Designing an antibody against a DUF3800 domain-containing protein

A tryptophan stands out as the only aromatic residue in a site otherwise made of charged, polar and aliphatic residues on helices and loops. The site belongs to the target, a DUF3800 domain-containing protein from Actinomycetota, and the binder is an antibody Fv. All structures here are models, and the effects on binding estimated from them have not been tested by experiment.

Target sequence: MKRLPFTDAFVDESIRGQRYLMACVLVRAHELPTLRSELAELPGPKSSRVHFNAELDGRRAQLLQNFASWPIESFVVMCRRRHGVTEFEARARCLGHIVSALQGRSVERLVIESRQDDLDDERTIRRHRRPEPRLVFEHRRGADEPLLWIADGVAWAAGAGPRWSEHLGDRLAGIVEA

Starting antibody: VH: QVQLQESGPGLVAPSQSLSITCTVSGFSLTTYRVNWVRQPPGKGLEWLGMILGFGITLYNSALKSRLSISKDNSKSQVFLKMNSLHTDDTARYYCARLRKGRLDYWGQGTTVTVSS VL: DIVLTQSPASLSASVGETVTITCRASGNADDNVAWYQQKQGKSPQLLVYYADNLADGVPSRFSGSGSGTQYSLKINSLQPDDFGSYYCQHGYWGTLTFGGGTKLEIK

Backbone model:
Amino acid sequence: MKRLPFTDAFVDESIRGQRYLMACVLVRAHELPTLRSELAELPGPKSSRVHFNAELDGRRAQLLQNFASWPIESFVVMCRRRHGVTEFEARARCLGHIVSALQGRSVERLVIESRQDDLDDERTIRRHRRPEPRLVFEHRRGADEPLLWIADGVAWAAGAGPRWSEHLGDRLAGIVEA
Amino acid sequence: QVQLQESGPGLVAPSQSLSITCTVSGFSLTTYRVNWVRQPPGKGLEWLGMILGFGITLYNSALKSRLSISKDNSKSQVFLKMNSLHTDDTARYYCARLRKGRLDYWGQGTTVTVSS
Amino acid sequence: DIVLTQSPASLSASVGETVTITCRASGNADDNVAWYQQKQGKSPQLLVYYADNLADGVPSRFSGSGSGTQYSLKINSLQPDDFGSYYCQHGYWGTLTFGGGTKLEIK
């Protein structure tokens, strides 16, 4: 039985004290329009996006259960900041790991939430990216790309602990240390 | 142009099952949710349930045990099934499209009478 | 689930009058309230969404307001075509709920 491959990845981070976490959400290209439509139903009337830090716990549980019902895969990369490891270095380690994992699976496109340090991300990606298989990347604002809201939620849940990450069921493949 | 049209049996006996088809055009069932709403004669609107883009269903909790909603994306059709009919299930049955918490397009409805 | 209590259940008014219909939610509806008009023999039509946004093509004499648990639909300068039934509805991601309805009749 043949399934179409995952082609697109969406990435966001969560910072929990000395733990730097980056969630990576994998999506098949043909499912993007349906996912965007389902995500567009989630924000409240006065909000343009979903952001897990701003949500109440009952709402967070509902959102995670919704993500768990969708045809996505996710994983989380975590770096512990010890021995003077900076936030920049922790992010670079997580992102480097993600780039390697994506190319290992022939994922074609990586989307990262745009931040102050987008140039640092570009340097990290170029340093770790092999010439083949091809991986392109871009930065998007969270309000402009609803798929990033899934990554926000997965990262938040992984940082919050097993009680929360269990809501994702089989959609969270694991949390790995970089 | 967005359109929804219901087609149902008209008259059904108590204890039997009801099946209604909603045929849609102008939008894809993979990107919009379709809802079922009924209205007994002279009474108000009652939400029955919906089907989401990936086929997950949500139901009115009071009726959940008797309801089944399904769809065929390739035929642009949504189906409502209700089991164990009572005479008070007599109503006009509508399908309607959801957009961000509101039902923006409705079918004309089909009347179903449950009578011996 | 949030229960919507709509009042009054029926209302008589003359052309040119201003009327207000209320919708009380059993818990915070977070402005996720829509209003529908149903003329006799026809399907419902969306009037207002997100508590206070008019749907396309709806005359400005209709307005919605409210927050939390209290919401209202106001109709200024009633026209003959405005008589019929009115329903509030709550729901965002999740299940939907309708109010019991208000029948607006000509006096």

The prefixes H: and L: mark the antibody's heavy and light chains, and residues without a prefix, such as that tryptophan, W70, belong to the target. Numbering runs sequentially along each chain. Each trial is compared with the parent sequence, meaning the best design so far.

Trial 1 changes Y to D at position L:92, in CDR-L3. All told, this variant is predicted to bind the target more strongly. The starting antibody has no reliable placement on the target, and the new aspartate makes no lasting contact, so the contacts do not explain the gain. The variant becomes the parent sequence.

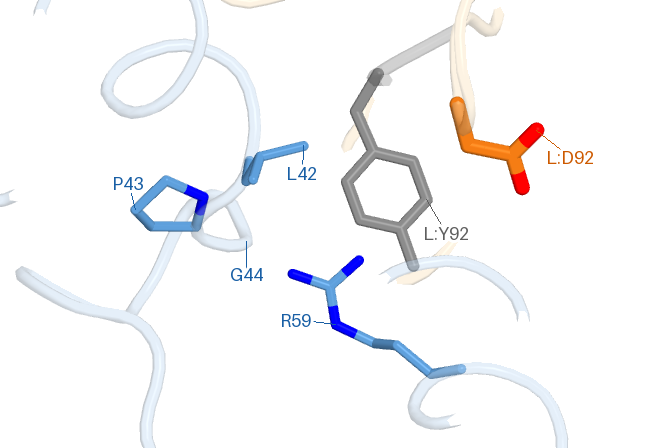
Y to D at L:92 near target L42, P43, G44 and R59, with the old side chain gray, the new one orange and the target's residues blue. The close-ups each come from a single predicted structure, whose polar contacts are dashed; the description keeps to bonds found in a majority of the models.

Trial 2 combines G to L at H:53, I to D at H:56, D back to Y at L:92, and L to I at L:96. With this set, predicted binding gets better. In CDR-H2, the glycine offered only a backbone hydrogen bond to E38. H:L53 keeps that bond and lays a side chain against T34, S37 and E38, plausibly covering more of the helix. H:D56 rests on S69 as the isoleucine did. The restored L:Y92 meets G44, P45 and R59, while L:96 still has no stable contact.

Elsewhere, H:R33 gains a hydrogen bond to N66, H:T30 loses its backbone bond to T34, and H:T31 loses its packing on P33 and its backbone bond to S37. No single replacement can take the credit, and all four are carried forward.

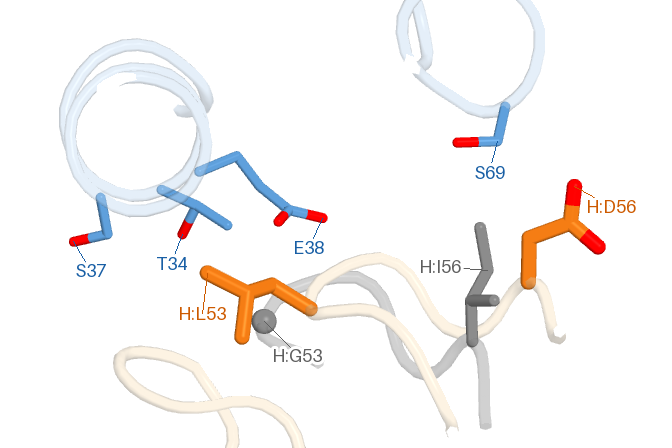
G to L at H:53 and I to D at H:56, with target T34, S37, E38 and S69.

Trial 3 pairs R to Q at H:33 with D to W at L:31. For this variant, predicted affinity falls sharply. In the parent sequence, H:R33 of CDR-H1 forms a salt bridge with E38 alongside its bond to N66, and L:D31 of CDR-L1 forms a salt bridge with K46. The variant cannot be placed with confidence. Both replacements remove a charge that complements the target, so either could be responsible. Neither is kept.

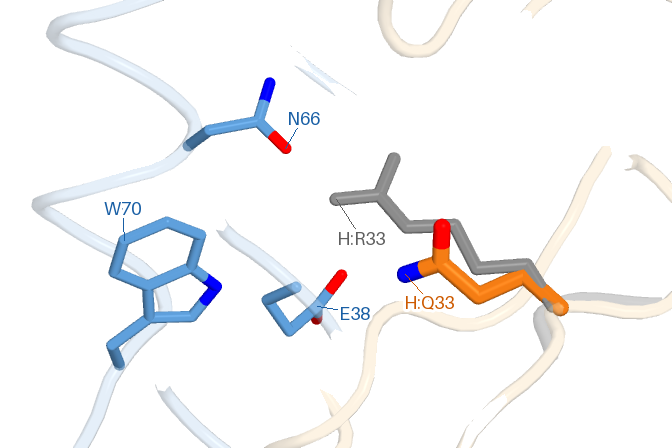
R to Q at H:33, laid onto the parent's pose, with target E38, N66 and W70.

Trial 4 changes R to V at H:33, D to G at L:31, Y to T at L:92 and W to F at L:93. Taken together, these are predicted to make binding much weaker. Valine and glycine cannot form the salt bridges to E38 and K46. The CDR-L3 side chains also shrink, where L:Y92 lay against G44, P45 and R59, and L:W93 against L42, R59, Q62, L63 and N66. No dependable pose emerges and the causes cannot be separated. The parent sequence stays.

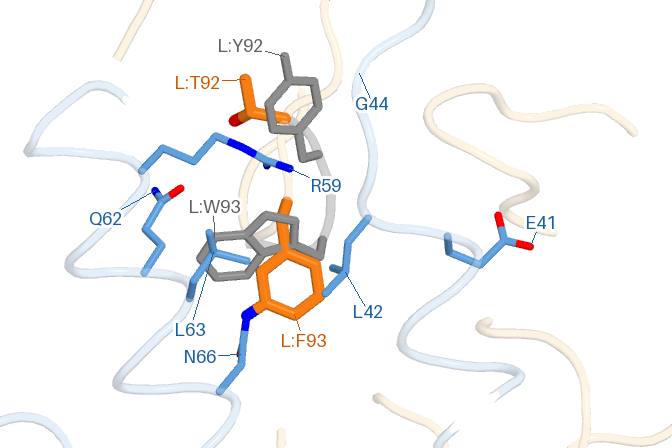
W to F at L:93 and Y to T at L:92, with target E41, L42, G44, R59, Q62, L63 and N66.

Trial 5 brings L to F at H:53, D to L at H:56, N to R at L:32 and T to Y at L:95. When it comes to this combination, predicted binding gets far worse. Previously H:L53 sat against T34, S37 and E38, H:D56 against S69 and L:N32 against P45, while L:T95 had no regular partner. The variant has no trustworthy pose. Its side chains are mostly bulkier, so crowding is a possible cause, though this trial cannot say where. The set is dropped.

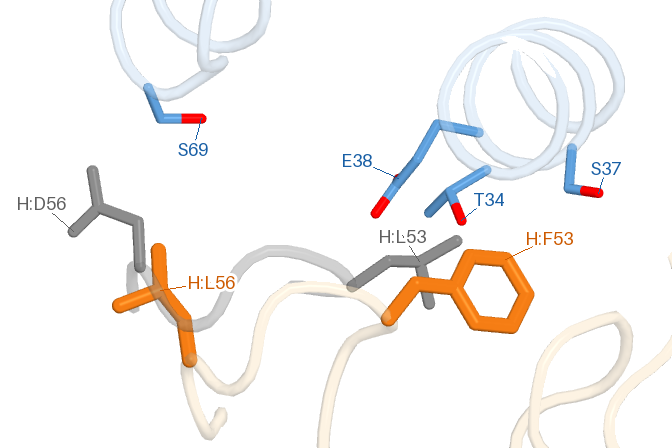
L to F at H:53 and D to L at H:56, with target T34, S37, E38 and S69.

Trial 6 changes T to S at H:30, in CDR-H1. Computed affinity relative to the parent sequence stays about level. Both residues only graze T34 and S37, which suggests that the threonine's methyl group contributes little. Across the interface, L:Y92 gains a hydrogen bond to the G44 backbone and L:W93 loses its contact with N66. The threonine is retained.

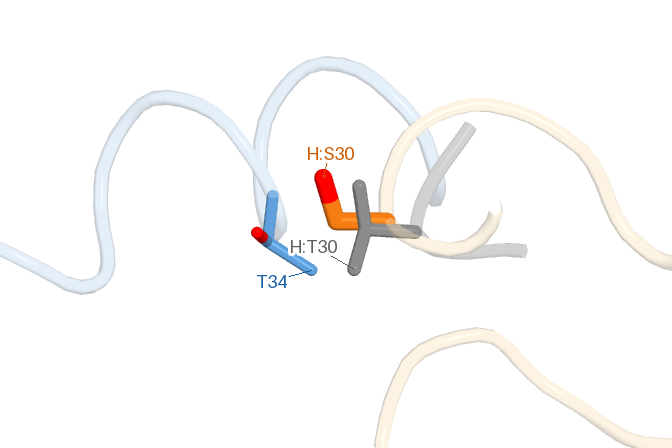
T to S at H:30, with target T34.

Trial 7 changes N to R at L:28, in CDR-L1. Overall, the variant is expected to bind much as before. The asparagine just brushes L56, the arginine finds no consistent partner, and L:Y92 slips off G44. A new charge probably offers little when it has nothing to pair with. The replacement is not adopted.

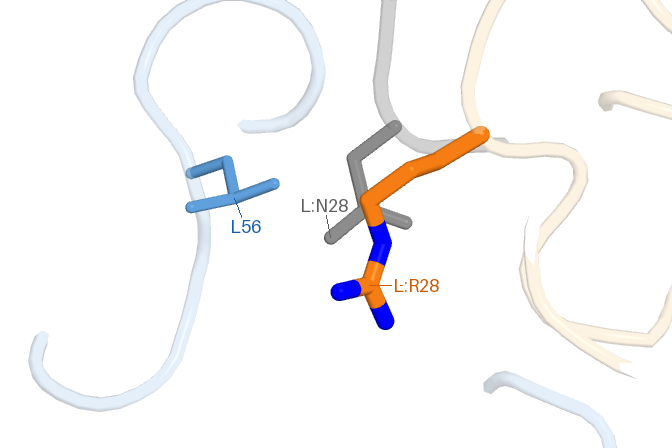
N to R at L:28, with target L56.

Trial 8 changes L to F at H:53 on its own. Here, predicted binding gets much worse. The leucine fits against T34, S37 and E38 while its backbone bonds to E38, but with phenylalanine the antibody has no convincing placement. A likely reading is that this spot has room for a branched aliphatic side chain but not a large, rigid ring. This replacement alone could account for the result of trial 5. The leucine stays.

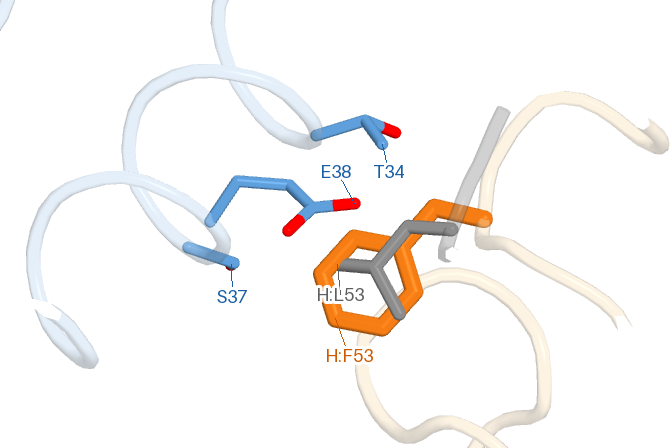
L to F at H:53, with target T34, S37 and E38.

Trial 9 changes W to T at L:93. For this variant, predicted affinity rises. The tryptophan spread over L42, R59, Q62, L63 and N66 without hydrogen bonding to them. Threonine still touches L42, and it makes hydrogen bonds to R59 and Q62, plus one from its backbone to N66. Much of this patch is polar, so a small side chain with a hydroxyl group seems to suit it better than a broad ring. L:T93 enters the parent sequence.

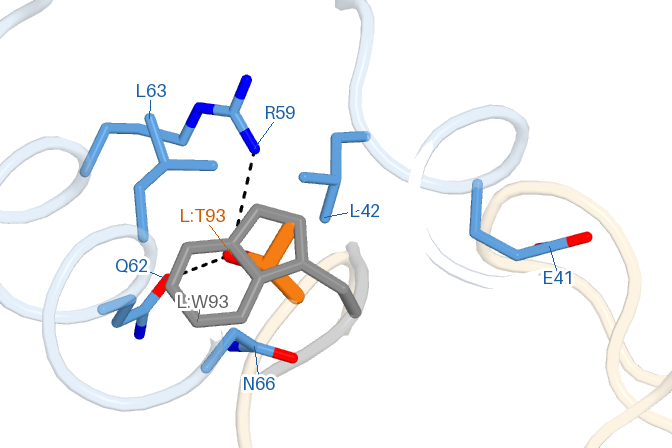
W to T at L:93, with target E41, L42, R59, Q62, L63 and N66.

Trial 10 changes R to Y at H:33. All told, the variant is predicted to bind far more weakly. Arginine's charged tip serves both E38 and N66, whereas with tyrosine no reliable pose is found. Tyrosine can donate a hydrogen bond but cannot form the salt bridge. Since nothing else changes, the loss traces to this position, and it fits the results of trials 3 and 4, which also removed the charge. The arginine remains.

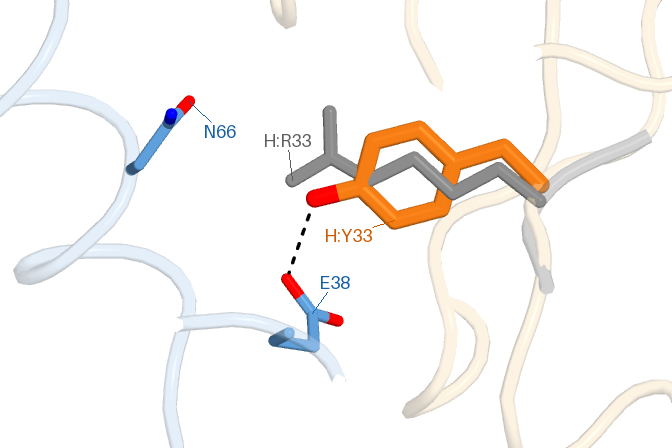
R to Y at H:33, with target E38 and N66.

Trial 11 changes G to Y at H:101, in CDR-H3. With this replacement, predicted binding stays about where it was. The glycine hardly reaches E41. Tyrosine leans on L42 and hydrogen bonds to R59 and to the backbone of E41 and L42, while the backbone of L:G94 gains a bond to Q62. The contacts do not explain why this brings no clear benefit, and they show that a busier interface need not be a better one. The parent sequence is unchanged.

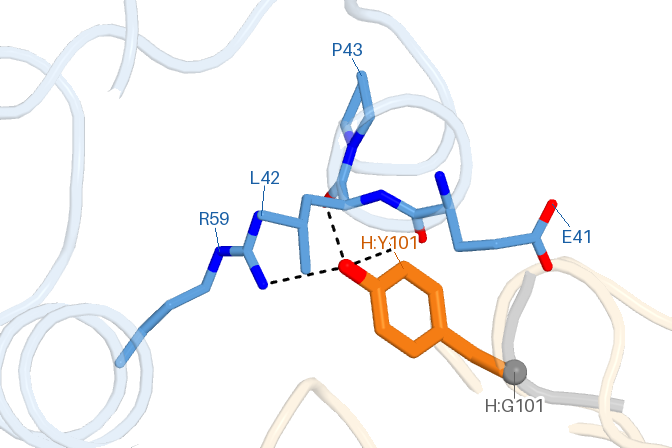
G to Y at H:101, with target E41, L42, P43 and R59.

Trial 12 changes T to I at H:30. Modeled affinity again holds roughly level. Isoleucine skims T34 and S37 just as threonine and serine do. The position appears too peripheral for the choice between a hydroxyl and a hydrocarbon group to matter, and the replacement is set aside.

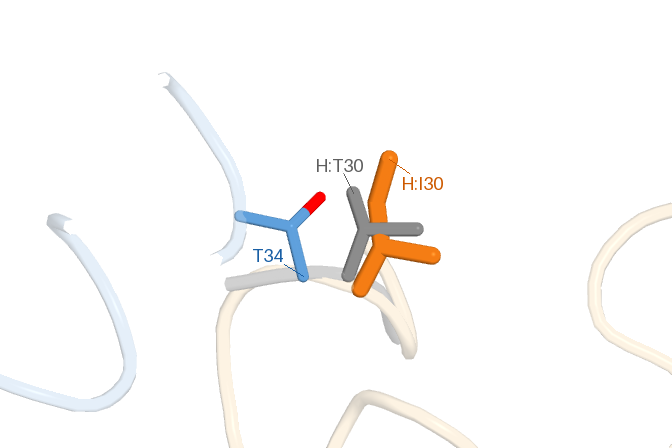
T to I at H:30, with target T34.

Trial 13 pairs R to K at H:33 with D to G at L:52, in CDR-L2. On balance, this variant is predicted to bind more weakly. Lysine preserves the salt bridge with E38 but loses the hydrogen bond to N66, and neither residue at L:52 holds a contact with the target. The drop is milder than in the variants with a neutral H:33, which suggests that the charge does much of the work and arginine's forked tip adds to it. An indirect effect of the glycine cannot be excluded. Neither replacement is kept.

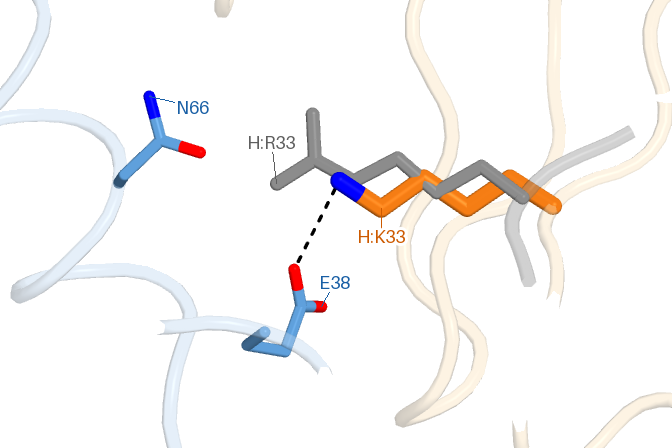
R to K at H:33, with target E38 and N66.

Trial 14 changes F to I at H:54, in CDR-H2. Now, when it comes to this replacement, predicted binding gets far worse. The phenylalanine nestles among E31, T34, L35, E38, W70 and P71. Isoleucine adds a backbone hydrogen bond to E38 but no longer reaches E31 or W70. H:L53 also loses T34, and L:T93 loses its bond to Q62. New contacts with Q65, from H:L58 and the backbone of L:T95, do not compensate. The hollow beside W70 seems to need the length and flat face of a ring, so H:F54 stays.

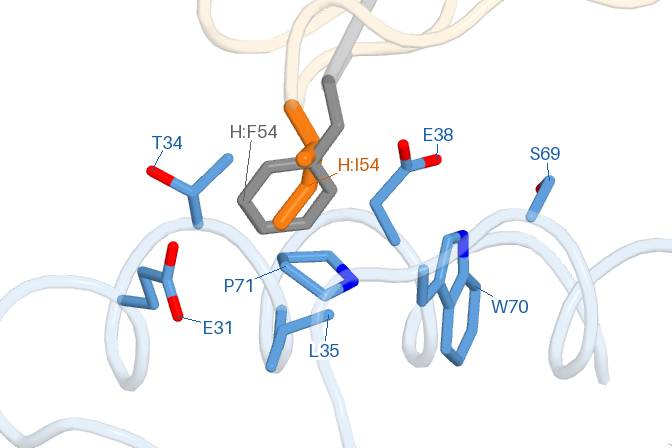
F to I at H:54, with target E31, T34, L35, E38, S69, W70 and P71.

Trial 15 pairs T to E at H:31 with Y to W at L:92. For this variant, predicted affinity rises. H:31 only grazes S37 before and after. In the current parent sequence, L:Y92 rests on P43 and R59 and hydrogen bonds to the P43 backbone. Tryptophan bonds to the L42 backbone instead and extends over L42, G44, P45 and R59. Its larger ring plausibly covers this loop better, although the two replacements are not tested separately. Both are carried forward.

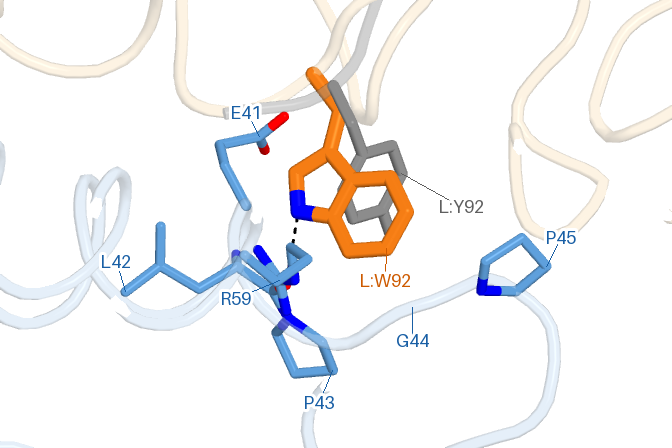
Y to W at L:92, with target E41, L42, P43, G44, P45 and R59.

This variant is the best design overall, with a confidently modeled interface and predicted binding far better than at the start. It differs from the starting antibody by H:E31, H:L53, H:D56, L:W92, L:T93 and L:I96.

Final antibody: VH: QVQLQESGPGLVAPSQSLSITCTVSGFSLTEYRVNWVRQPPGKGLEWLGMILLFGDTLYNSALKSRLSISKDNSKSQVFLKMNSLHTDDTARYYCARLRKGRLDYWGQGTTVTVSS VL: DIVLTQSPASLSASVGETVTITCRASGNADDNVAWYQQKQGKSPQLLVYYADNLADGVPSRFSGSGSGTQYSLKINSLQPDDFGSYYCQHGWTGTITFGGGTKLEIK

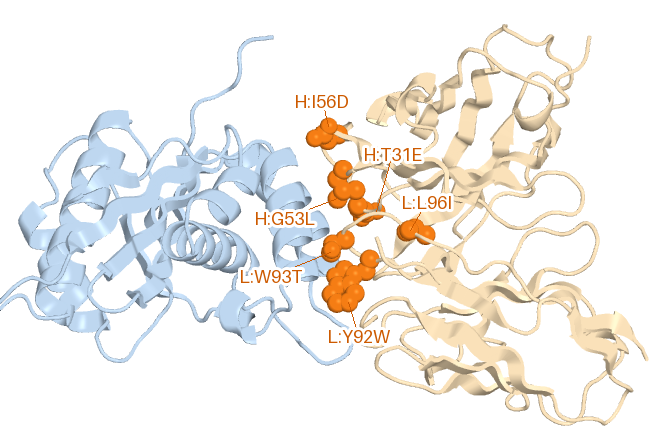
The whole final complex, with the target pale blue, the binder pale orange and the side chains that differ from the start as orange spheres.

For this target, the predictions favor a binder centered on E38 and its neighbors. That means arginine at H:33 to engage E38 and N66, leucine at H:53 against the helix, and phenylalanine at H:54 reaching W70. On the light chain they favor a small hydrogen-bonding residue at L:93, where threonine ends up bonded to Q62 and, through its backbone, N66. Less certainly, they favor tryptophan at L:92 across L42, G44, P45 and R59. The salt bridge from L:D31 to K46 looks worth keeping, though it is never tested alone. H:K100 on E41, L:Y50 on P45 and H:D56 on S69 complete the modeled interface.

The predictions argue against neutralizing H:33, putting phenylalanine at H:53, trading the ring at H:54 for an aliphatic side chain, or keeping a bulky tryptophan at L:93. The replacements tried at H:30, L:28 and H:101 offer no clear predicted gain.